The target was a cold-shock protein: MQGTVATYDAATRSGVLLLDDGTELAFPARAFDASGLRLLRLGQRVRVETDGAGEIVRVTLPTMP

The starting antibody Fv had a heavy chain (HC) and a light chain (LC), each numbered sequentially: VH: EVQLVQSGAEVKKPGSSVKVSCKASGGTFSGRTVSWVRQAPGQGLEWMGGILSDIGLLNYAQKFQGRVTITADESTSTAYMELSSLRSEDTAVYYCARGGKYRLFYLASWGQGTLVTVSS VL: NFMLTQPHSVSESPGKTVTISCTRSSGSIGSHSVYWYQQRPGSAPTTVIYRNKYRPSGVPDRFSGSIDSSSNSASLTISGLKTEDEADYYCQSGDIRKFIAVFGGGTKLTVL

The predicted pose of the binder on its target:
């Protein structure tokens, strides 16, 4: 599932996404940290990975494995 | 499924404060927005504010800025709304609502409501 | 900030179709999701539509939601209207960047 970064707070390493299906989705630090990225920028395209229960496990670039 | 159980009805005098509790039973508020919504008699729903404490999101409707405080206690799975400087116009049913996991604005589950009556 | 405007009341006969509008005063309706809640007297609200058009489990498929960018509005449509659909209906949307939610004024649906 893909979306766009609406907010990102570097101090907390968390933020809010607008997903392509219209979901306004917050992400916690652990989901960002799982990407290995240093930061996210407002307006950046991202891919969201969820588990079978719908929990957010990683927020990363669409092109990363 | 989660149940949101709110504290009982209250009768308050003008100028006082009220603190309403909302306990999640069969679940938690971890990673979920808790919103507070009120409804005066015969009136519509009015969003007061919301909190997603995991990532430090907290805001209030401008109408209530300075009078409302929303908090959450993860250890007891209980959220609170405190409204100060009460007036008769604050007579309403106060609802808590819980969002989906990290879903920002969806009010998926609602408490039963708490009637607060402000009268002299 | 913004307001959501709904008609005060609507009425229609059983078996017919009713549409309740929800117009956003500023910002694009399409940039933020719209949610619809049903409230019967004496009860807490319940969801009938989330994310513009999806139904929670247990909500009949005669309830549908849509967005119209040209009028900057959302609509709740109830087909095959039943007397049990008589209730107040509220739209709700938000502003992601400010973490603010707003309800519409509500619409009383009467089934005659």
């Amino acid at each position: 599932m893909q979306g766009t970064v609406a907010t990102y707070d570097a101090a907390t390493r968390s933020g809010v996404l607008l997903l392509d299906d219209g979901t306004e989705l917050a992400f916690p630090a652990r989901a960002f940290d799982a990407s290995g990225l240093r930061l996210l920028r407002l307006g950046q395209r991202v891919r969201v990975e969820t588990d079978g229960a719908g929990e957010i496990v990683r927020v990363t670039l669409p092109t990363m494995p | 499924e989660v149940q949101l159980v709110q504290s009982g009805a209250e009768v308050k005098k003008p100028g006082s404060s009220v603190k309403v509790s909302c306990k999640a039973s069969g679940g938690t508020f971890s990673g979920r927005t808790v919103s507070w919504v009120r409804q005066a008699p015969g009136q519509g729903l009015e969003w007061m504010g919301g909190i997603l404490s995991d990532i430090g999101l907290l805001n209030y409707a401008q109408k209530f800025q300075g009078r409302v405080t929303i908090t959450a206690d993860e250890s007891t799975s209980t959220a609170y709304m405190e409204l100060s400087s009460l007036r008769s116009e604050d007579t309403a049913v106060y609802y808590c609502a819980r969002g989906g996991k990290y879903r920002l604005f969806y009010l998926a589950s609602w408490g039963q409501g708490t009637l607060v009556t402000v009268s002299s | 900030n913004f307001m959501l405007t709904q008609p005060h009341s609507v009425s229609e006969s059983p078996g017919k179709t009713v549409t309740i509008s929800c117009t956003r005063s500023s910002g694009s309706i399409g940039s933020h999701s719209v949610y619809w809640y049903q409230q019967r007297p004496g009860s807490a609200p319940t969801t009938v539509i989330y994310r513009n058009k999806y139904r929670p489990s247990g909500v009949p498929d005669r309830f549908s939601g849509s967005i119209d960018s040209s009028s900057n509005s959302a609509s709740l449509t109830i087909s095959g209207l039943k007397t049990e659909d008589e209730a107040d209906y509220y739209c709700q949307s938000g502003d992601i960047r400010k973490f603010i939610a707003v309800f519409g004024g509500g619409t009383k649906l009467t089934v005659l």

All structures, and every judgment of whether a mutation raised, lowered or preserved binding, were computed rather than measured.

As for HC L52K, the binder ended up with far worse predicted binding than the start. HC L52, in CDR-H2, had only grazed target A26, yet with lysine there the antibody could not be placed reliably on the target. So light a contact hardly explained the loss, though a charge may have been costly in a partly buried spot.

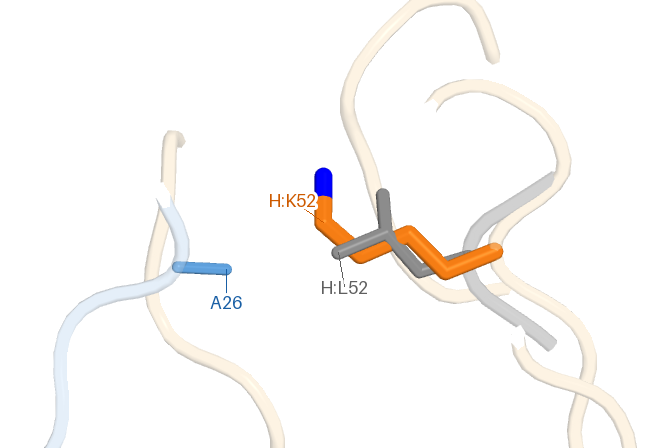
HC L52K beside target A26, with the old side chain in gray, the new one in orange and the target in blue. The close-ups each come from a single predicted structure, whose polar contacts are dashed; the discussion ignores those that don't recur across predictions.

HC I55W was expected to weaken the complex. The isoleucine, also in CDR-H2, had rested against target S14 and P28, whereas the mutant had no well-defined binding mode. Tryptophan was probably too bulky for this patch.

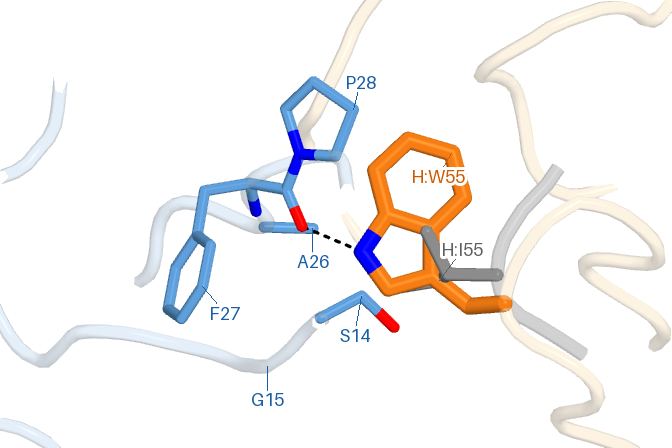
HC I55W with target S14, A26, F27 and P28.

What HC Y102I produced was far weaker predicted binding. The CDR-H3 tyrosine had lain against target L25 and I56, and its backbone had hydrogen bonded to that of target A26. No dependable complex emerged with isoleucine. This shorter, beta-branched side chain may have failed to cover the same hydrophobic surface.

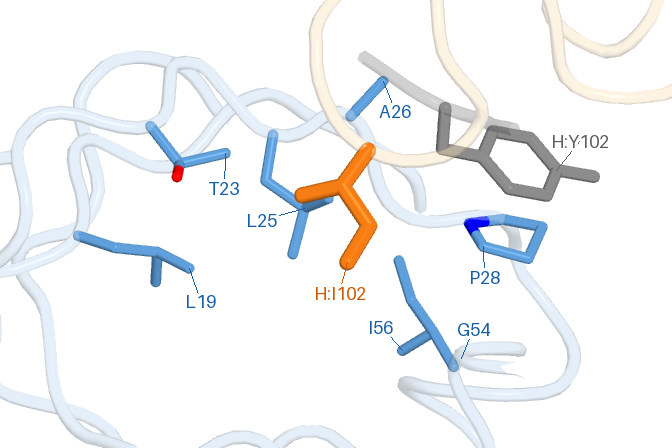
HC Y102I laid onto the earlier design's pose, with target L25, A26, P28 and I56.

With HC L104H, LC S33Y, LC I96V and LC R97Y together, the binder was predicted to bind far worse. HC L104, in CDR-H3, had touched target V16 and E24 and paired with the E24 backbone. LC S33, in CDR-L1, had hydrogen bonded to target G22 and E24. In CDR-L3, LC I96 had nestled among target A6, V16, L18 and E24, and LC R97 had leaned on target T7. The mutant's placement was uncertain. Lost hydrophobic contact and crowding were both plausible causes, but no single mutation could be blamed.

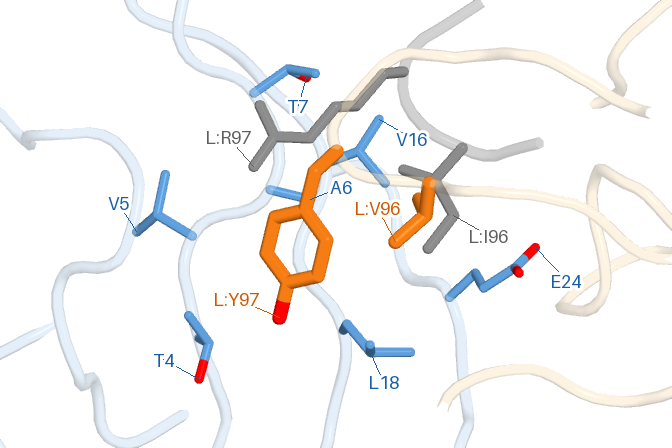
LC I96V and LC R97Y with target A6, T7, V16, L18 and E24.

LC R97Y alone was expected to leave the complex about as stable as before. Arginine had contacted target T7, and tyrosine lay against the neighboring A6 instead. This suggested that the position did not need a positive charge, and that the preceding mutant's loss depended on its other mutations. The start remained the best design so far.

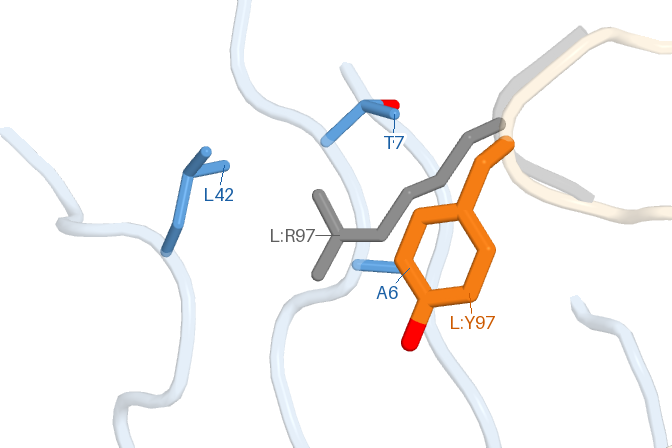
LC R97Y with target A6, T7 and L42.

What LC R97S produced was weaker computed binding. The contact with target T7 disappeared, and serine found no lasting replacement. Set beside the tyrosine result, this implied that the side chain had to be long enough to reach the target strand carrying A6 and T7.

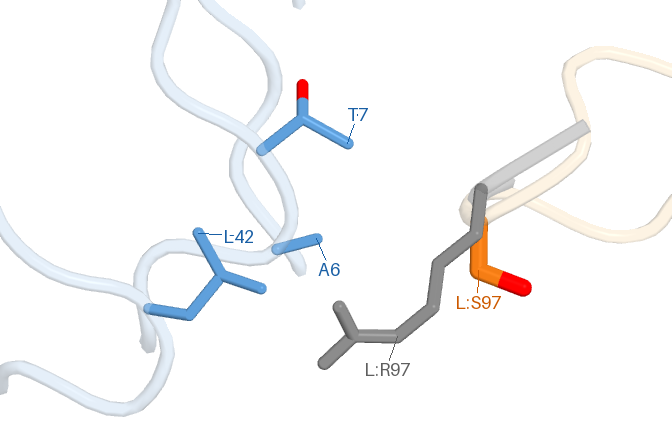
LC R97S with target A6, T7 and L42.

As for HC F105Y, the modelled binder ended up binding about as well as before. Both aromatic rings sat against target E24 from this CDR-H3 position. The added hydroxyl made no new hydrogen bond to the target, and the mutation was not kept.

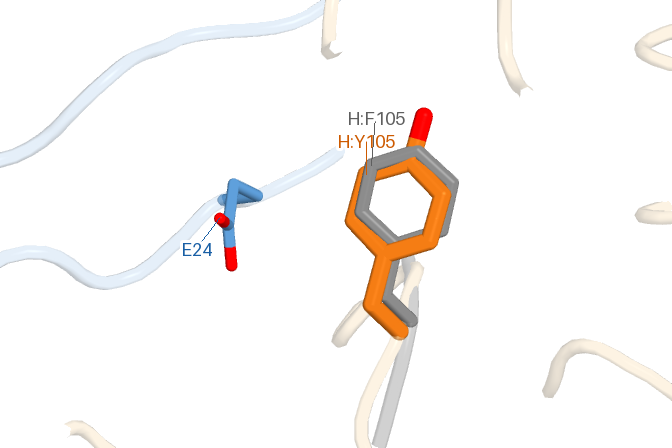
HC F105Y beside target E24.

The combination of HC K101R, HC Y102R, LC R51W and LC R97K was expected to leave binding roughly unchanged. In CDR-H3, HC K101 had formed a salt bridge with target E55, while the arginine only brushed target A53. HC R102 kept the tyrosine's contact with target L25, exchanged I56 for T23, moved its backbone pairing from A26 to E24, and hydrogen bonded to the G54 backbone. In CDR-L2, LC W51 lay on target G22, giving up the arginine's salt bridge to D21 and its hydrogen bond and packing with T23. LC K97 touched target A6 instead of T7.

Nearby, HC L104 swapped its backbone pairing with target E24 for a different hydrogen bond to that residue, HC F105 left target E24, and LC S33 lost its bond to target G22. Gains and losses apparently balanced in this rearranged interface, and none of these mutations was carried forward from it.

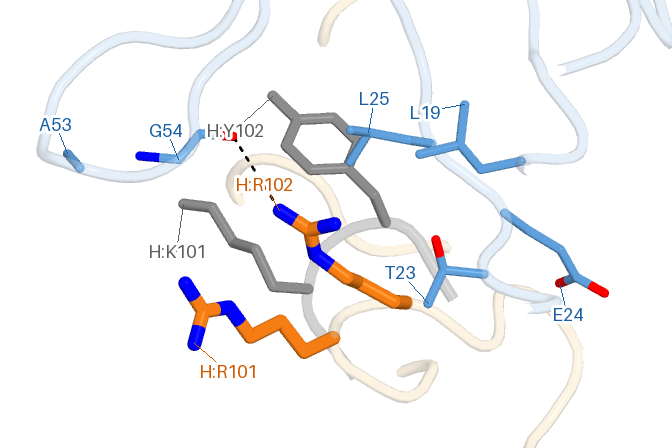
HC Y102R and HC K101R, with the old binder laid onto the new pose, near target T23, E24, L25, A53 and G54.

What HC Y102Q produced was weaker predicted binding. Where tyrosine had covered target L25 and I56 and paired with the A26 backbone, glutamine gave no trustworthy arrangement. Like isoleucine, it probably offered too little reach and surface. The longer arginine had been tolerated here, though only alongside other mutations.

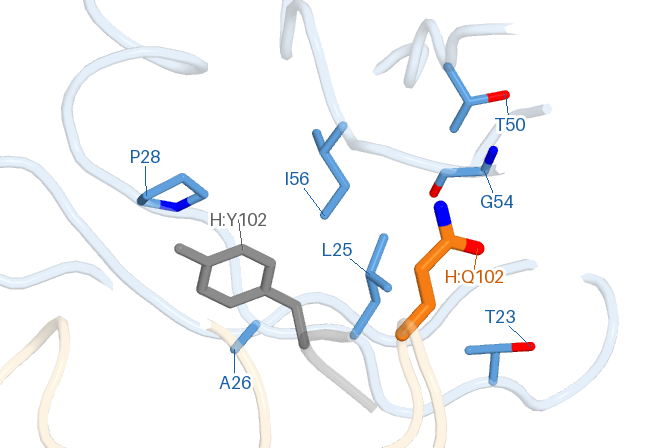
HC Y102Q laid onto the earlier design's pose, with target L25, A26, P28 and I56.

With HC L104R, HC F105Y, LC S31L and LC S33I, the binder ended up far worse in predicted binding. In CDR-L1, LC S31 had only skimmed target L18, but LC S33, HC L104 and HC F105 had all engaged target E24, with the leucine also covering target V16. The mutant could not be positioned with any certainty. HC F105Y had been neutral alone, which pointed toward the other mutations. Both mutants that put a polar residue at HC 104 and a larger one at LC 33 fared very poorly, although neither separated those effects.

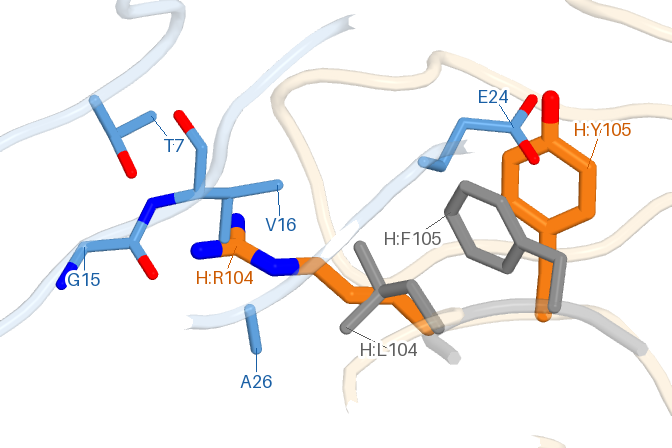
HC L104R and HC F105Y laid onto the earlier design's pose, with target V16, E24 and A26.

HC K101R on its own was expected to strengthen the complex. Arginine preserved the lysine's salt bridge to target E55 and also pressed against that residue. Its broad guanidinium group seemingly added enough contact to outweigh a close approach to the positively charged target R30. This mutant became the best design so far.

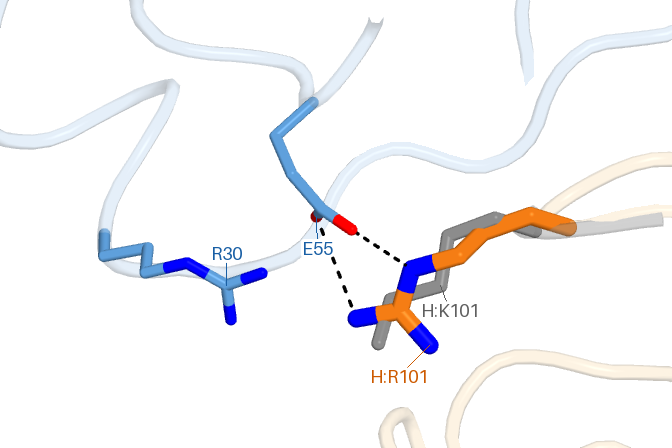
HC K101R with target R30 and E55.

What HC R103E produced on that background was tighter predicted binding. The CDR-H3 arginine had touched target T23 and L25, and glutamate retained only T23. Meanwhile, HC Y102 picked up target L25 and LC S33 settled against target E24, while HC I55 lost target S14. HC R101 no longer packed against target E55 or sat close to target R30. The glutamate formed no salt bridge with the target, so the benefit may have been indirect, perhaps from reducing the loop's positive charge. It joined HC K101R in the best design so far.

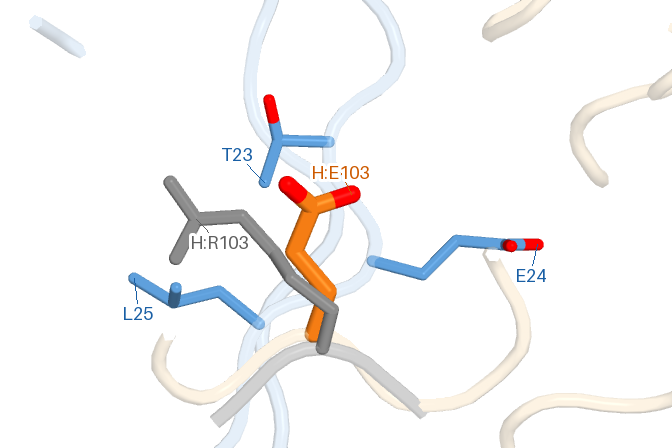
HC R103E with target T23, E24 and L25.

As for HC T33A, the binder was predicted to bind about as well as the best design so far. Neither residue at this CDR-H1 position made a persistent contact with the target, so trimming the side chain presumably cost little. Threonine was retained.

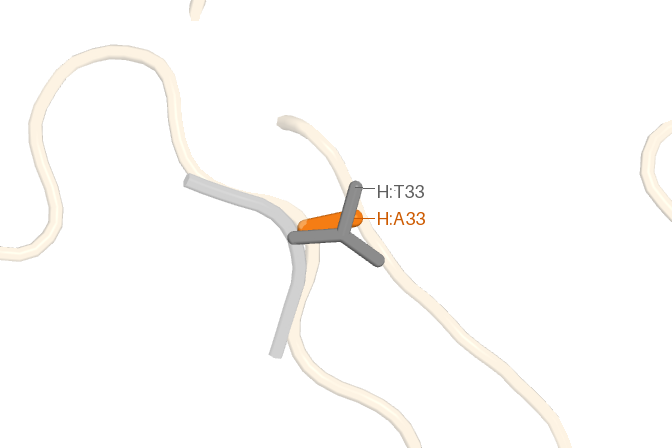
HC T33A, with no target residue close enough to be drawn.

HC F105Q was expected to weaken the complex. In the best design so far, the phenylalanine only grazed target E24. Glutamine contacted it more fully, while HC Y102 gained target A26 and LC I96 gained target V16. These contacts did not explain the decline. Since tyrosine had been tolerated, an aromatic ring may have helped to support the loop itself.

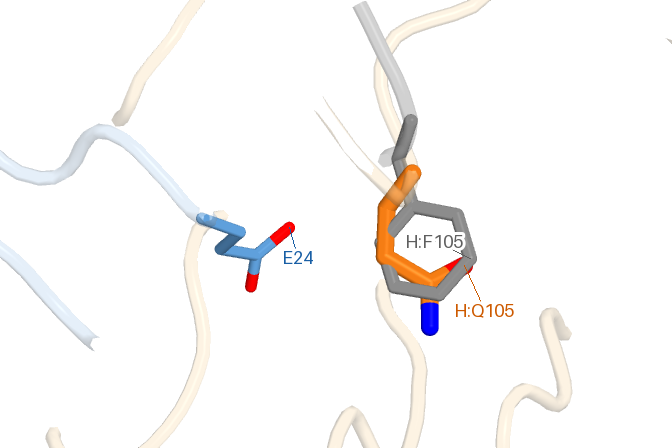
HC F105Q beside target E24.

What LC Y35R produced was weaker modelled binding. The CDR-L1 tyrosine's hydrogen bond to target E24 became a salt bridge. LC I96 also gained target V16, while HC E103 lost target T23. Burying a charge means stripping water from it, and the new ion pair may not have repaid that cost at a glutamate that already had hydrogen-bond partners.

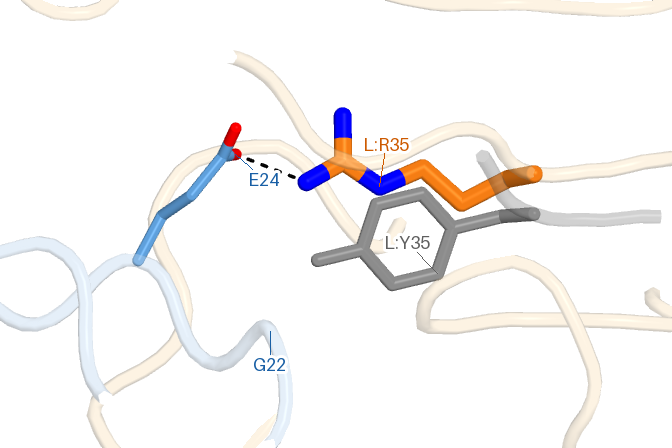
LC Y35R with target G22 and E24.

With HC T33A, HC I55V, HC G100P and HC R101K together, the binder ended up with better predicted binding. HC V55 sat against target A26 and P28, where isoleucine had met F27 and P28. The restored HC K101 kept the salt bridge to target E55 but lacked the contact that arginine had by then made with target G54. HC positions 33 and 100 had no consistent target contact before or after. Elsewhere, HC Y102 gained target A26, and HC L104 gained target L25 and A26. Proline in place of glycine may have stiffened CDR-H3 in a useful shape, but no mutant isolated that effect. All four mutations were kept.

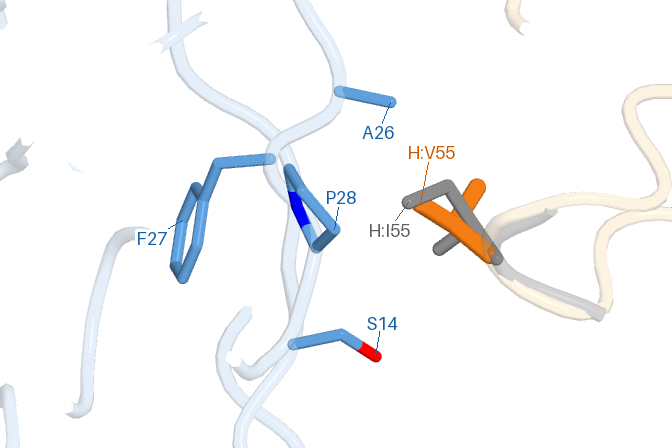
HC I55V with target S14, A26, F27 and P28.

That mutant was the best design overall, with a confidently modelled interface and far better predicted binding than the start. It differed from the start by HC T33A, HC I55V, HC G100P and HC R103E: VH: EVQLVQSGAEVKKPGSSVKVSCKASGGTFSGRAVSWVRQAPGQGLEWMGGILSDVGLLNYAQKFQGRVTITADESTSTAYMELSSLRSEDTAVYYCARGPKYELFYLASWGQGTLVTVSS VL: NFMLTQPHSVSESPGKTVTISCTRSSGSIGSHSVYWYQQRPGSAPTTVIYRNKYRPSGVPDRFSGSIDSSSNSASLTISGLKTEDEADYYCQSGDIRKFIAVFGGGTKLTVL

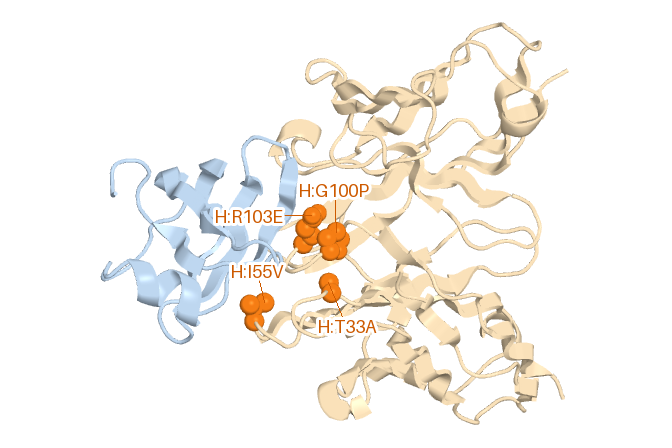
The whole final complex, with the target in pale blue, the binder in pale orange and the side chains that differ from the start as orange spheres.

Taken together, the predictions favored a CDR-H3 lying along the target strand from E24 to A26, held by backbone hydrogen bonds from HC 102 and HC 104. They favored tyrosine at HC 102, which covered target L25, A26, P28 and I56 and, in the final design, hydrogen bonded to target R30 and E55. Leucine at HC 104 covered target V16, and a positive side chain at HC 101 paired with target E55. Arginine there beat lysine as a single change, although the best design carried lysine. Glutamate was preferred to arginine at HC 103 and an aromatic ring to glutamine at HC 105, while modest aliphatic residues suited HC 52 and HC 55. Proline at HC 100 was supported only as part of a group.

On the light chain, the favored design kept LC S33 and LC Y35 as neutral hydrogen-bond partners for target E24, LC R51 opposite target D21, hydrophobic LC I96 against target A6, and a long or large side chain at LC 97. The predictions argued against lysine at HC 52, tryptophan at HC 55, smaller residues at HC 102, serine at LC 97 and arginine at LC 35. Less directly, they also argued against combining a polar HC 104 with a bulky LC 33.